# Mutating a nanobody against a DUF424 family protein

The target is a DUF424 family protein from Candidatus Thermoplasmatota. The site of interest is built mostly from strands, with some loop and helical residues, and mixes hydrophobic, polar and charged side chains.

Target sequence: MNQEGGDTVSQAKKICIKMYVVGNEIMVAACDAELVGKTLKDGDINFKVSKDFYYDIQGDMKMLEEHLQKATIANLVGERCVKCGVEMGLIMEENILIIDGVPHAQFALMI

Starting binder, a 113-residue nanobody (VHH): EVQLVESGGGVVQPGGSLRLSCVASRIIFSLHDMAWYRQTPGNQRDWLATIFTFGGTDYADSVKGRFTVSRDNAKNTVYLQMNSLRPEDTALYYCRDIQGDYWGQGTLVTVSS

Modelled complex:
Amino acid sequence: MNQEGGDTVSQAKKICIKMYVVGNEIMVAACDAELVGKTLKDGDINFKVSKDFYYDIQGDMKMLEEHLQKATIANLVGERCVKCGVEMGLIMEENILIIDGVPHAQFALMI
Amino acid sequence: EVQLVESGGGVVQPGGSLRLSCVASRIIFSLHDMAWYRQTPGNQRDWLATIFTFGGTDYADSVKGRFTVSRDNAKNTVYLQMNSLRPEDTALYYCRDIQGDYWGQGTLVTVSS
């Protein structure tokens, strides 16, 4: 029985999203769902994937794409979230940072 | 592990100015939005200002026009310039790394005549 409208890759591709409106900016913070609450460490560098910053809702990659289309600023953590930004032409691959084996990238449409 | 160290607090007369600094360690500072908060006894921390990695800023209405947030990524430092200080600005001032949700221990500002 079809439980969804077509072939949906649901649980294995979950991401966390939080959207902020700051003045005229729309900022999207998103991370691969399994990263929430973890601290990424690379040498002396620490990066905590804070639930308060990255998590308001949990969704799929289509939801992330829809949020990123509205975003003027984004902060993306994880292979799936960063790959989405690259495929949408918002993230350049040479600007991706790897922290504890995890990709991290940001974009802003204004400068 | 991550440390945010505020400094620059002190005692100042009404109408005076102070500049607070917050030095961050053990993060890639250029990737982090930074914010300032303050707290009076018995109250929750109040958000004051945010400076984003790309230089944009946002302010609480209570301090807009009087306070200016800035950053120096080469020094891993965020600043809060506070002008036209009032007795109600007396508080413990904290900086915050927003993405990592790290806080400093605070620096005390006292505005009294």

Numbering runs sequentially along each chain, without an antibody scheme. All structures and binding effects here are computed, not measured. Each variant is made from, and compared with, the best design so far, called the parent.

## D33L/D101Y

These mutations replace aspartates in the binder loops CDR1 and CDR3 with larger, uncharged residues. The starting design has no reliable placement on the target, so neither aspartate has known contacts. With D33L/D101Y, predicted binding weakens. The variant cannot be placed either, leaving no structural explanation, and is dropped.

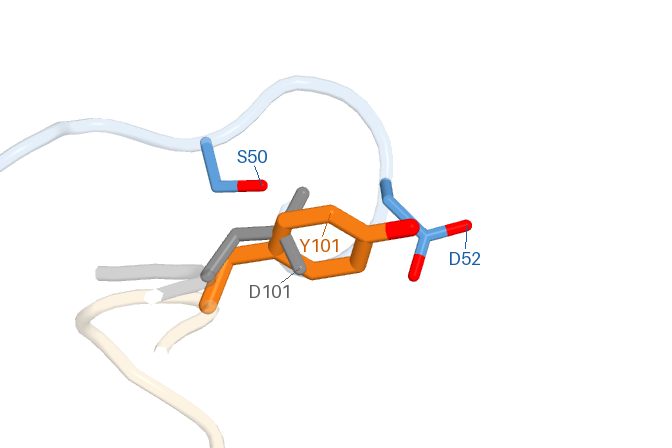
D101Y near target S50 and D52, with the old side chain gray, the new one orange and target residues blue. The close-ups each come from a single predicted structure, whose polar contacts are dashed; the text follows the consensus of the predictions, so the two can differ.

## G56I

CDR2 glycine 56, with no assignable contacts, gains a branched hydrophobic side chain. Checked in silico, G56I looks like an upgrade and becomes the parent. The binder now has a defined pose, with I56 against target E25 and I73. Added nonpolar surface plausibly provides a foothold that glycine cannot.

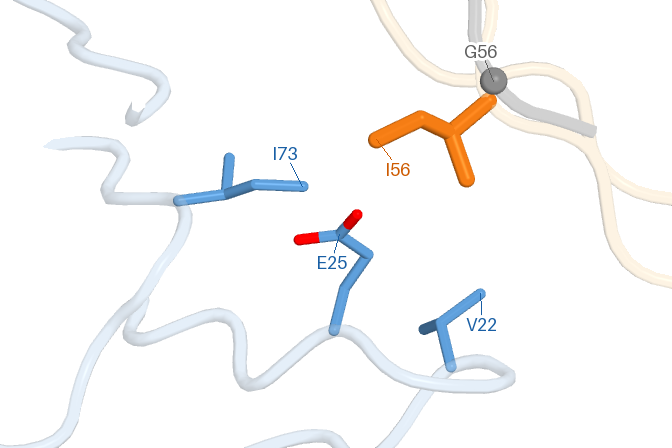
G56I with target V22, E25 and I73.

## L31V/H32F

In CDR1, L31 touches target L97 and has a backbone hydrogen bond to target Q106, while H32 rests on target F47. Consider L31V/H32F, which is predicted to worsen binding greatly. No dependable pose remains, and the parent stays. Valine may be too short, or phenylalanine a poor substitute for the polar ring.

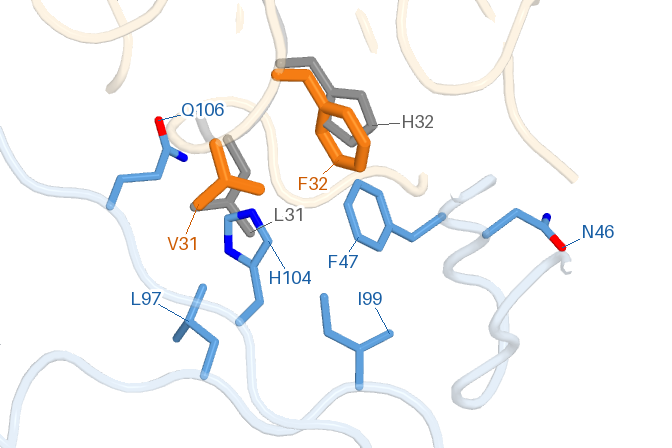
L31V/H32F with target F47, L97, H104 and Q106.

## I56Y/D58V

In CDR2, I56 lies against target E25 and I73, and D58 against target V22. For I56Y/D58V, the computed direction of binding is steeply downward, so the pair is discarded. The binder loses its defined placement. Tyrosine may overfill the space that suits isoleucine, though losing the aspartate could matter as much.

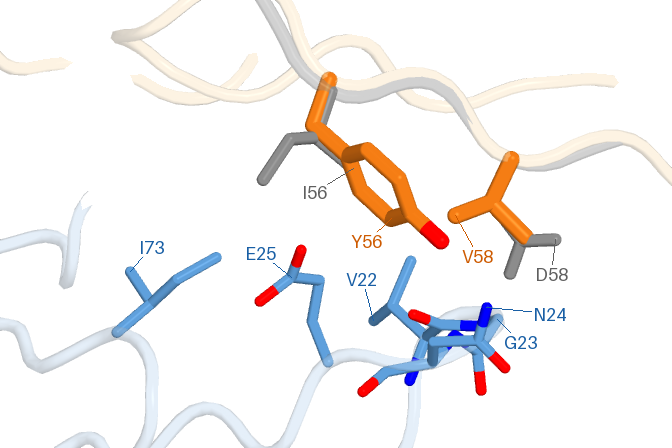
I56Y/D58V laid onto the parent's pose, with target V22, E25 and I73.

## G100L/D101N

In CDR3, G100 grazes target K48 and S50, and D101 sits near the similarly negative target D52. The G100L/D101N variant's predicted affinity sinks far below that of the parent, which is kept. The pose becomes uncertain. Any relief of charge repulsion seems outweighed, perhaps because the loop needs glycine's small size or flexibility.

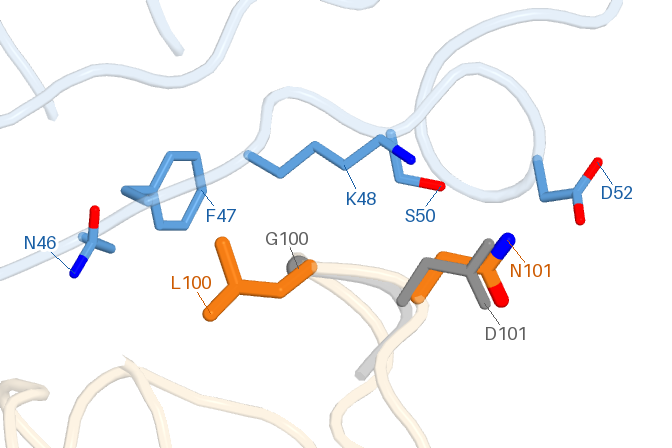
G100L/D101N laid onto the parent's pose, with target K48, S50 and D52.

## Q99Y/D101A

CDR3's Q99 contacts target F47 and F53 and shares a main-chain hydrogen bond with target S50, while D101 still neighbors target D52. With Q99Y/D101A in place, the target is predicted to be engaged far less well, and the variant is dropped. No reliable complex emerges. A rigid ring may not fit where slender glutamine does, but alanine's effect cannot be separated out.

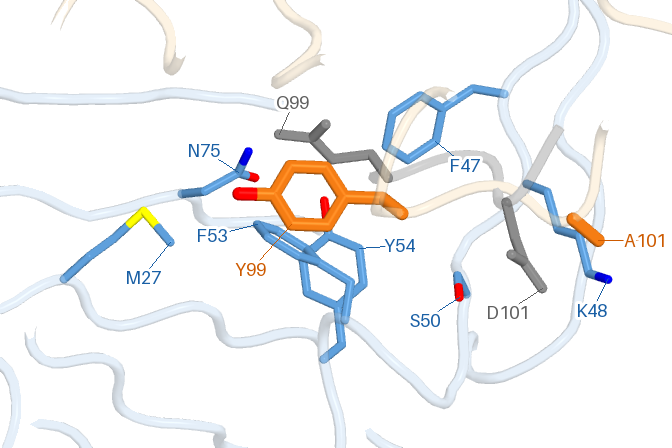
Q99Y/D101A laid onto the parent's pose, with target F47, S50, F53 and Y54.

## L31I

This mutation moves the side-chain branch of CDR1's L31, which meets target L97 and hydrogen-bonds to target Q106. With L31I, modelled binding improves, giving a new parent. Isoleucine keeps both interactions and also reaches target F47 and H104. The two residues are isomers, so the gain probably reflects a better match of shape to this largely hydrophobic patch.

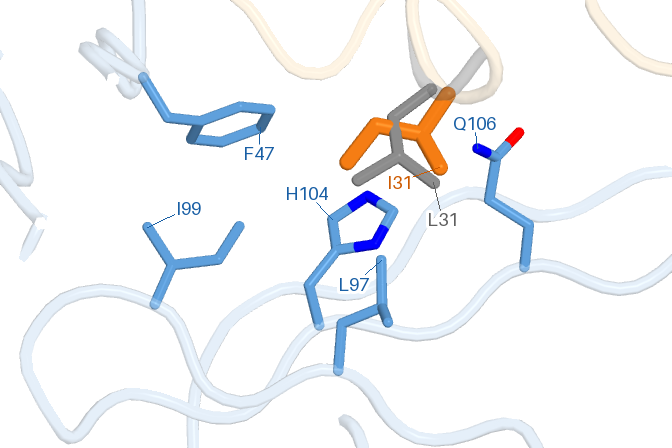
L31I with target F47, L97, H104 and Q106.

## R26Y/I98L

CDR1's R26 pairs backbone to backbone with target N46, and CDR3's I98 leans on target F53. In the computed comparison, R26Y/I98L looks like an upgrade and is carried forward. Y26 keeps the backbone bond and adds contact with target D44, L98 stays on target F53, and binder Q99 recovers its main-chain bond to target S50. Either the added ring or a resettled CDR3 could be responsible.

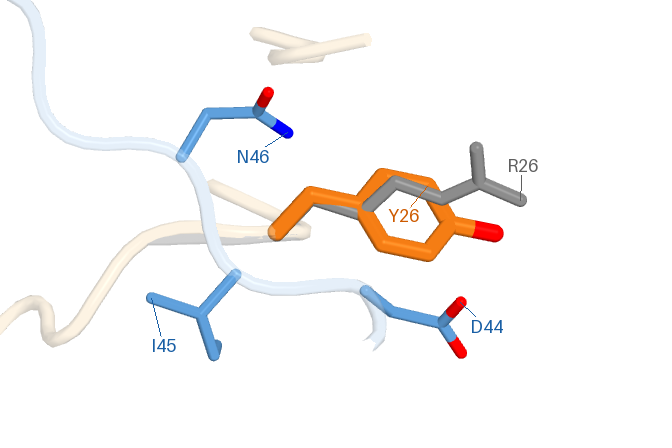
R26Y with target D44, I45 and N46.

## D33I/T53S

CDR1's D33 only brushes target M27 and F53, while CDR2's T53 hydrogen-bonds to target Q106. Consider D33I/T53S, which is expected to worsen binding and is not kept. I33 makes fuller contact with both neighbors, S53 preserves the hydrogen bond, and binder Q99 gains one to target N75. These contacts do not explain the decline.

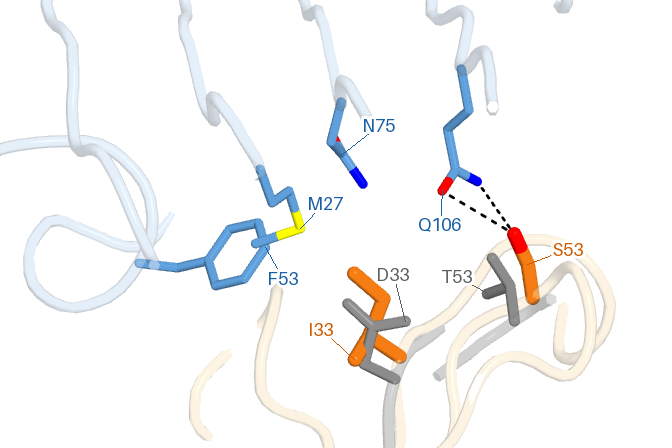
D33I/T53S with target M27, F53, N75 and Q106.

## F52N

CDR2's F52, whose ring lies against target V22 and M27, becomes a small polar amide. For F52N, predicted binding moves in no clear direction, so the parent stays. N52 gives up those contacts and merely skims target I73. The ring apparently contributes little overall, despite sitting in the interface.

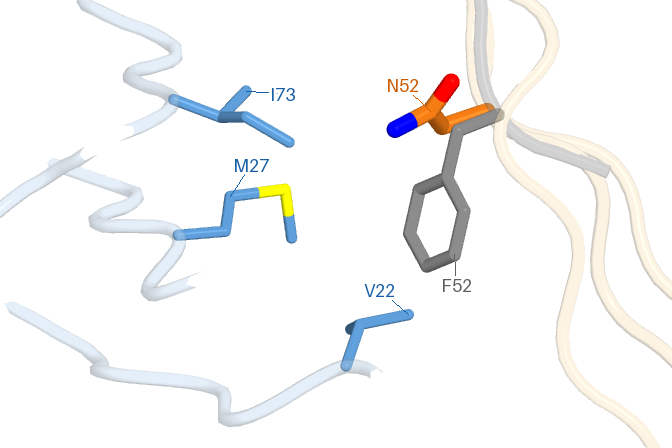
F52N with target V22, M27 and I73.

## Y26I/F54H

CDR1's Y26 touches target D44 and bonds to the backbone of target N46, while CDR2's F54 rests on target F107 and A108. The Y26I/F54H variant's computed affinity falls far below the parent's, and it is discarded.

I26 makes no lasting contact, and H54 meets target I73, Q106 and A108. Binder I27 and D33 gain contacts, but binder V2, I28 and Q99 lose their interactions with target N46, I99 and S50, respectively. A shifted CDR1 or a more polar ring on a hydrophobic patch could each be costly.

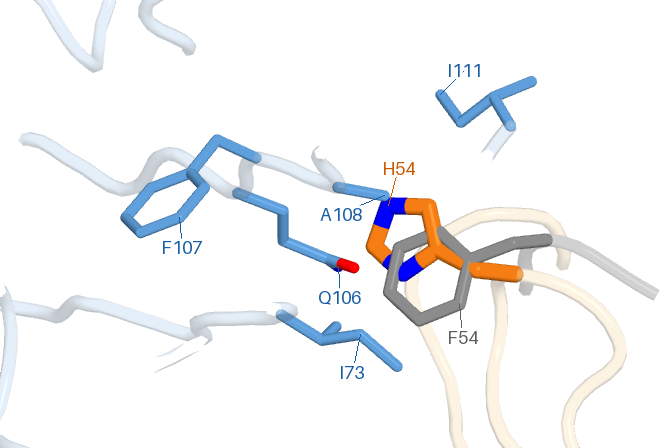
F54H with target I73, Q106, F107 and A108.

## D33P/D101S

CDR1's D33 lightly touches target M27 and F53, and CDR3's D101 now just reaches target S50. With D33P/D101S in place, the target is engaged better in the model, and this becomes the parent.

P33 settles against target F53, S101 hydrogen-bonds to target D52, and binder Q99 bonds to the backbone of target K48. Binder I31 and H32 lose contact with target H104 and F47, respectively. Proline may stiffen CDR1, and serine offers a hydrogen-bond donor to an acid, but neither is tested alone.

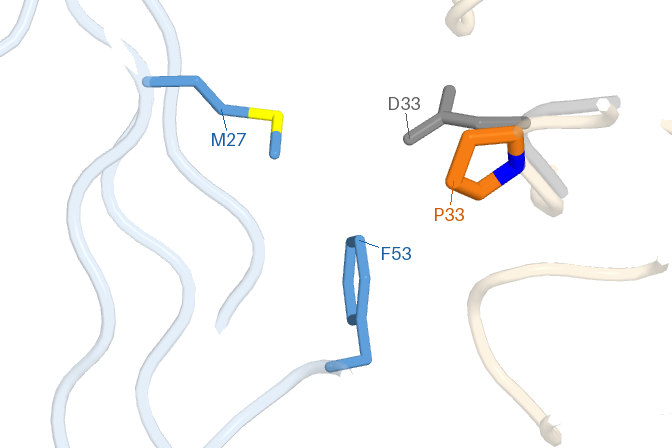
D33P with target M27 and F53.

## F52N/S101D

CDR2's F52 still contacts target V22 and M27, and CDR3's S101, here returned to aspartate, bonds to target D52. With F52N/S101D, predicted binding improves, and both mutations are kept.

N52 only grazes target I73, as D101 does target S50 and D52. Binder I31 regains target H104 but loses its backbone bond to target Q106, against which binder T53 now nestles. The mutated residues' own contacts do not explain the gain. F52N was about neutral in an earlier parent, so the restored aspartate or the P33 background may matter.

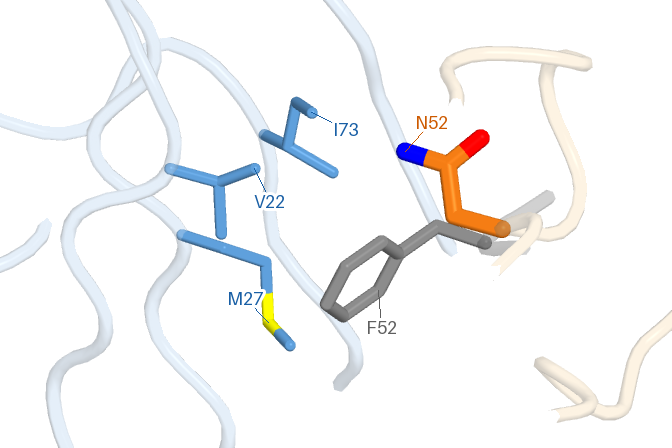
F52N with target V22, M27 and I73.

## Q99A/D101N

CDR3's Q99 now sits among target F47, F53 and Y54, with hydrogen bonds to target K48, S50 and Y54. Binder D101 has only marginal contact with target S50 and D52. Checked in silico, Q99A/D101N looks like a severe downgrade and is dropped. The binder can no longer be placed reliably. Losing glutamine's packing and amide bonds is the likelier cause, although D101N may contribute.

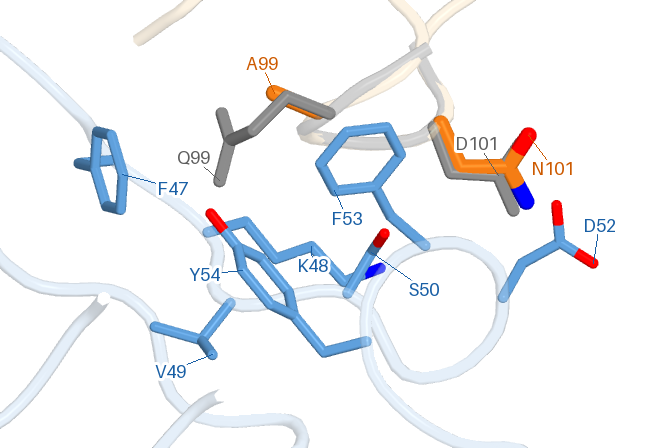
Q99A/D101N laid onto the parent's pose, with target F47, K48, S50, D52, F53 and Y54.

## D101Y

CDR3's D101, at the fringe of target S50 and D52, now changes alone. Consider D101Y, which is predicted to worsen binding sharply, leaving the parent in place. Y101 presses against target D52, and binder R96 loses its salt bridge to that residue. Binder L98 also leaves target F53, and binder Q99 loses its bond to target Y54. The bulky ring seems to gain its contact at its neighbors' expense.

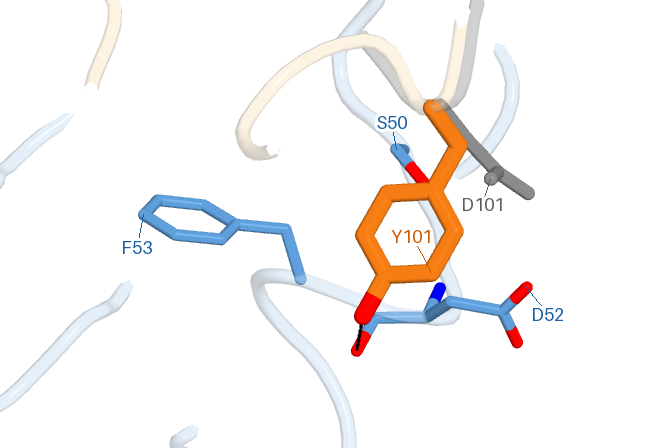
D101Y with target S50, D52 and F53.

## H32Y/D101F

CDR1's H32 rests on target F47, and CDR3's D101 skims target S50 and D52. For H32Y/D101F, the modelled direction of binding is strongly downward, and neither mutation is kept. No trustworthy pose remains. Phenylalanine may disturb CDR3 as tyrosine appears to, and the larger ring at 32 may add crowding.

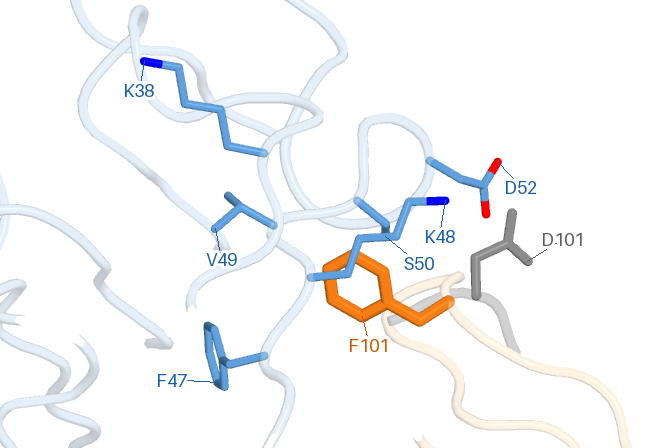
D101F laid onto the parent's pose, with target K48, V49, S50 and D52.

## The final design and what the target wants

The best design is the parent produced by F52N/S101D. It carries R26Y/L31I/D33P/F52N/G56I/I98L relative to the start, has a confidently modelled interface and is predicted to bind far better.

Final sequence: EVQLVESGGGVVQPGGSLRLSCVASYIIFSIHPMAWYRQTPGNQRDWLATINTFGITDYADSVKGRFTVSRDNAKNTVYLQMNSLRPEDTALYYCRDLQGDYWGQGTLVTVSS

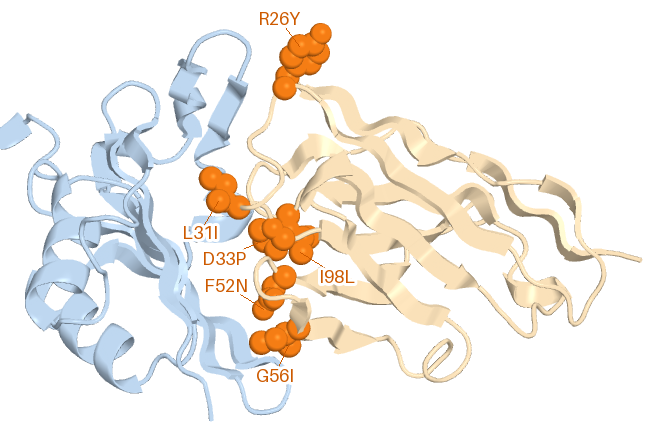
The final complex, with the target pale blue, the binder pale orange and side chains that differ from the start as orange spheres.

In CDR1, the predictions favor closely fitted, mostly nonpolar side chains. Isoleucine at 31 meets target F47, L97 and H104, while I28 covers target I45 and I99, and H32 rests on target F47. Tyrosine at 26, beside target D44 and backbone-paired with target N46, and proline at 33, on target F53, are supported only as parts of double mutations.

In CDR2, they favor isoleucine over glycine at 56, against target E25. The best design also retains F54 on the patch around target F107, the hydrogen bond from T53 to target Q106, and D58 beside target V22. Position 52 needs no aromatic ring.

In CDR3, they favor glutamine at 99, packing and hydrogen-bonding among target F47, F53 and Y54. It is accompanied by hydrophobic L98 on target F53 and positive R96 paired with target D52.

The predictions argue against an aromatic residue at binder position 101 and, less certainly because the evidence comes from paired mutations, against replacing binder H32, F54, Q99 or G100 or enlarging I56. Overall, they favor side chains that fit while preserving their neighbors' interactions over those that simply add contact.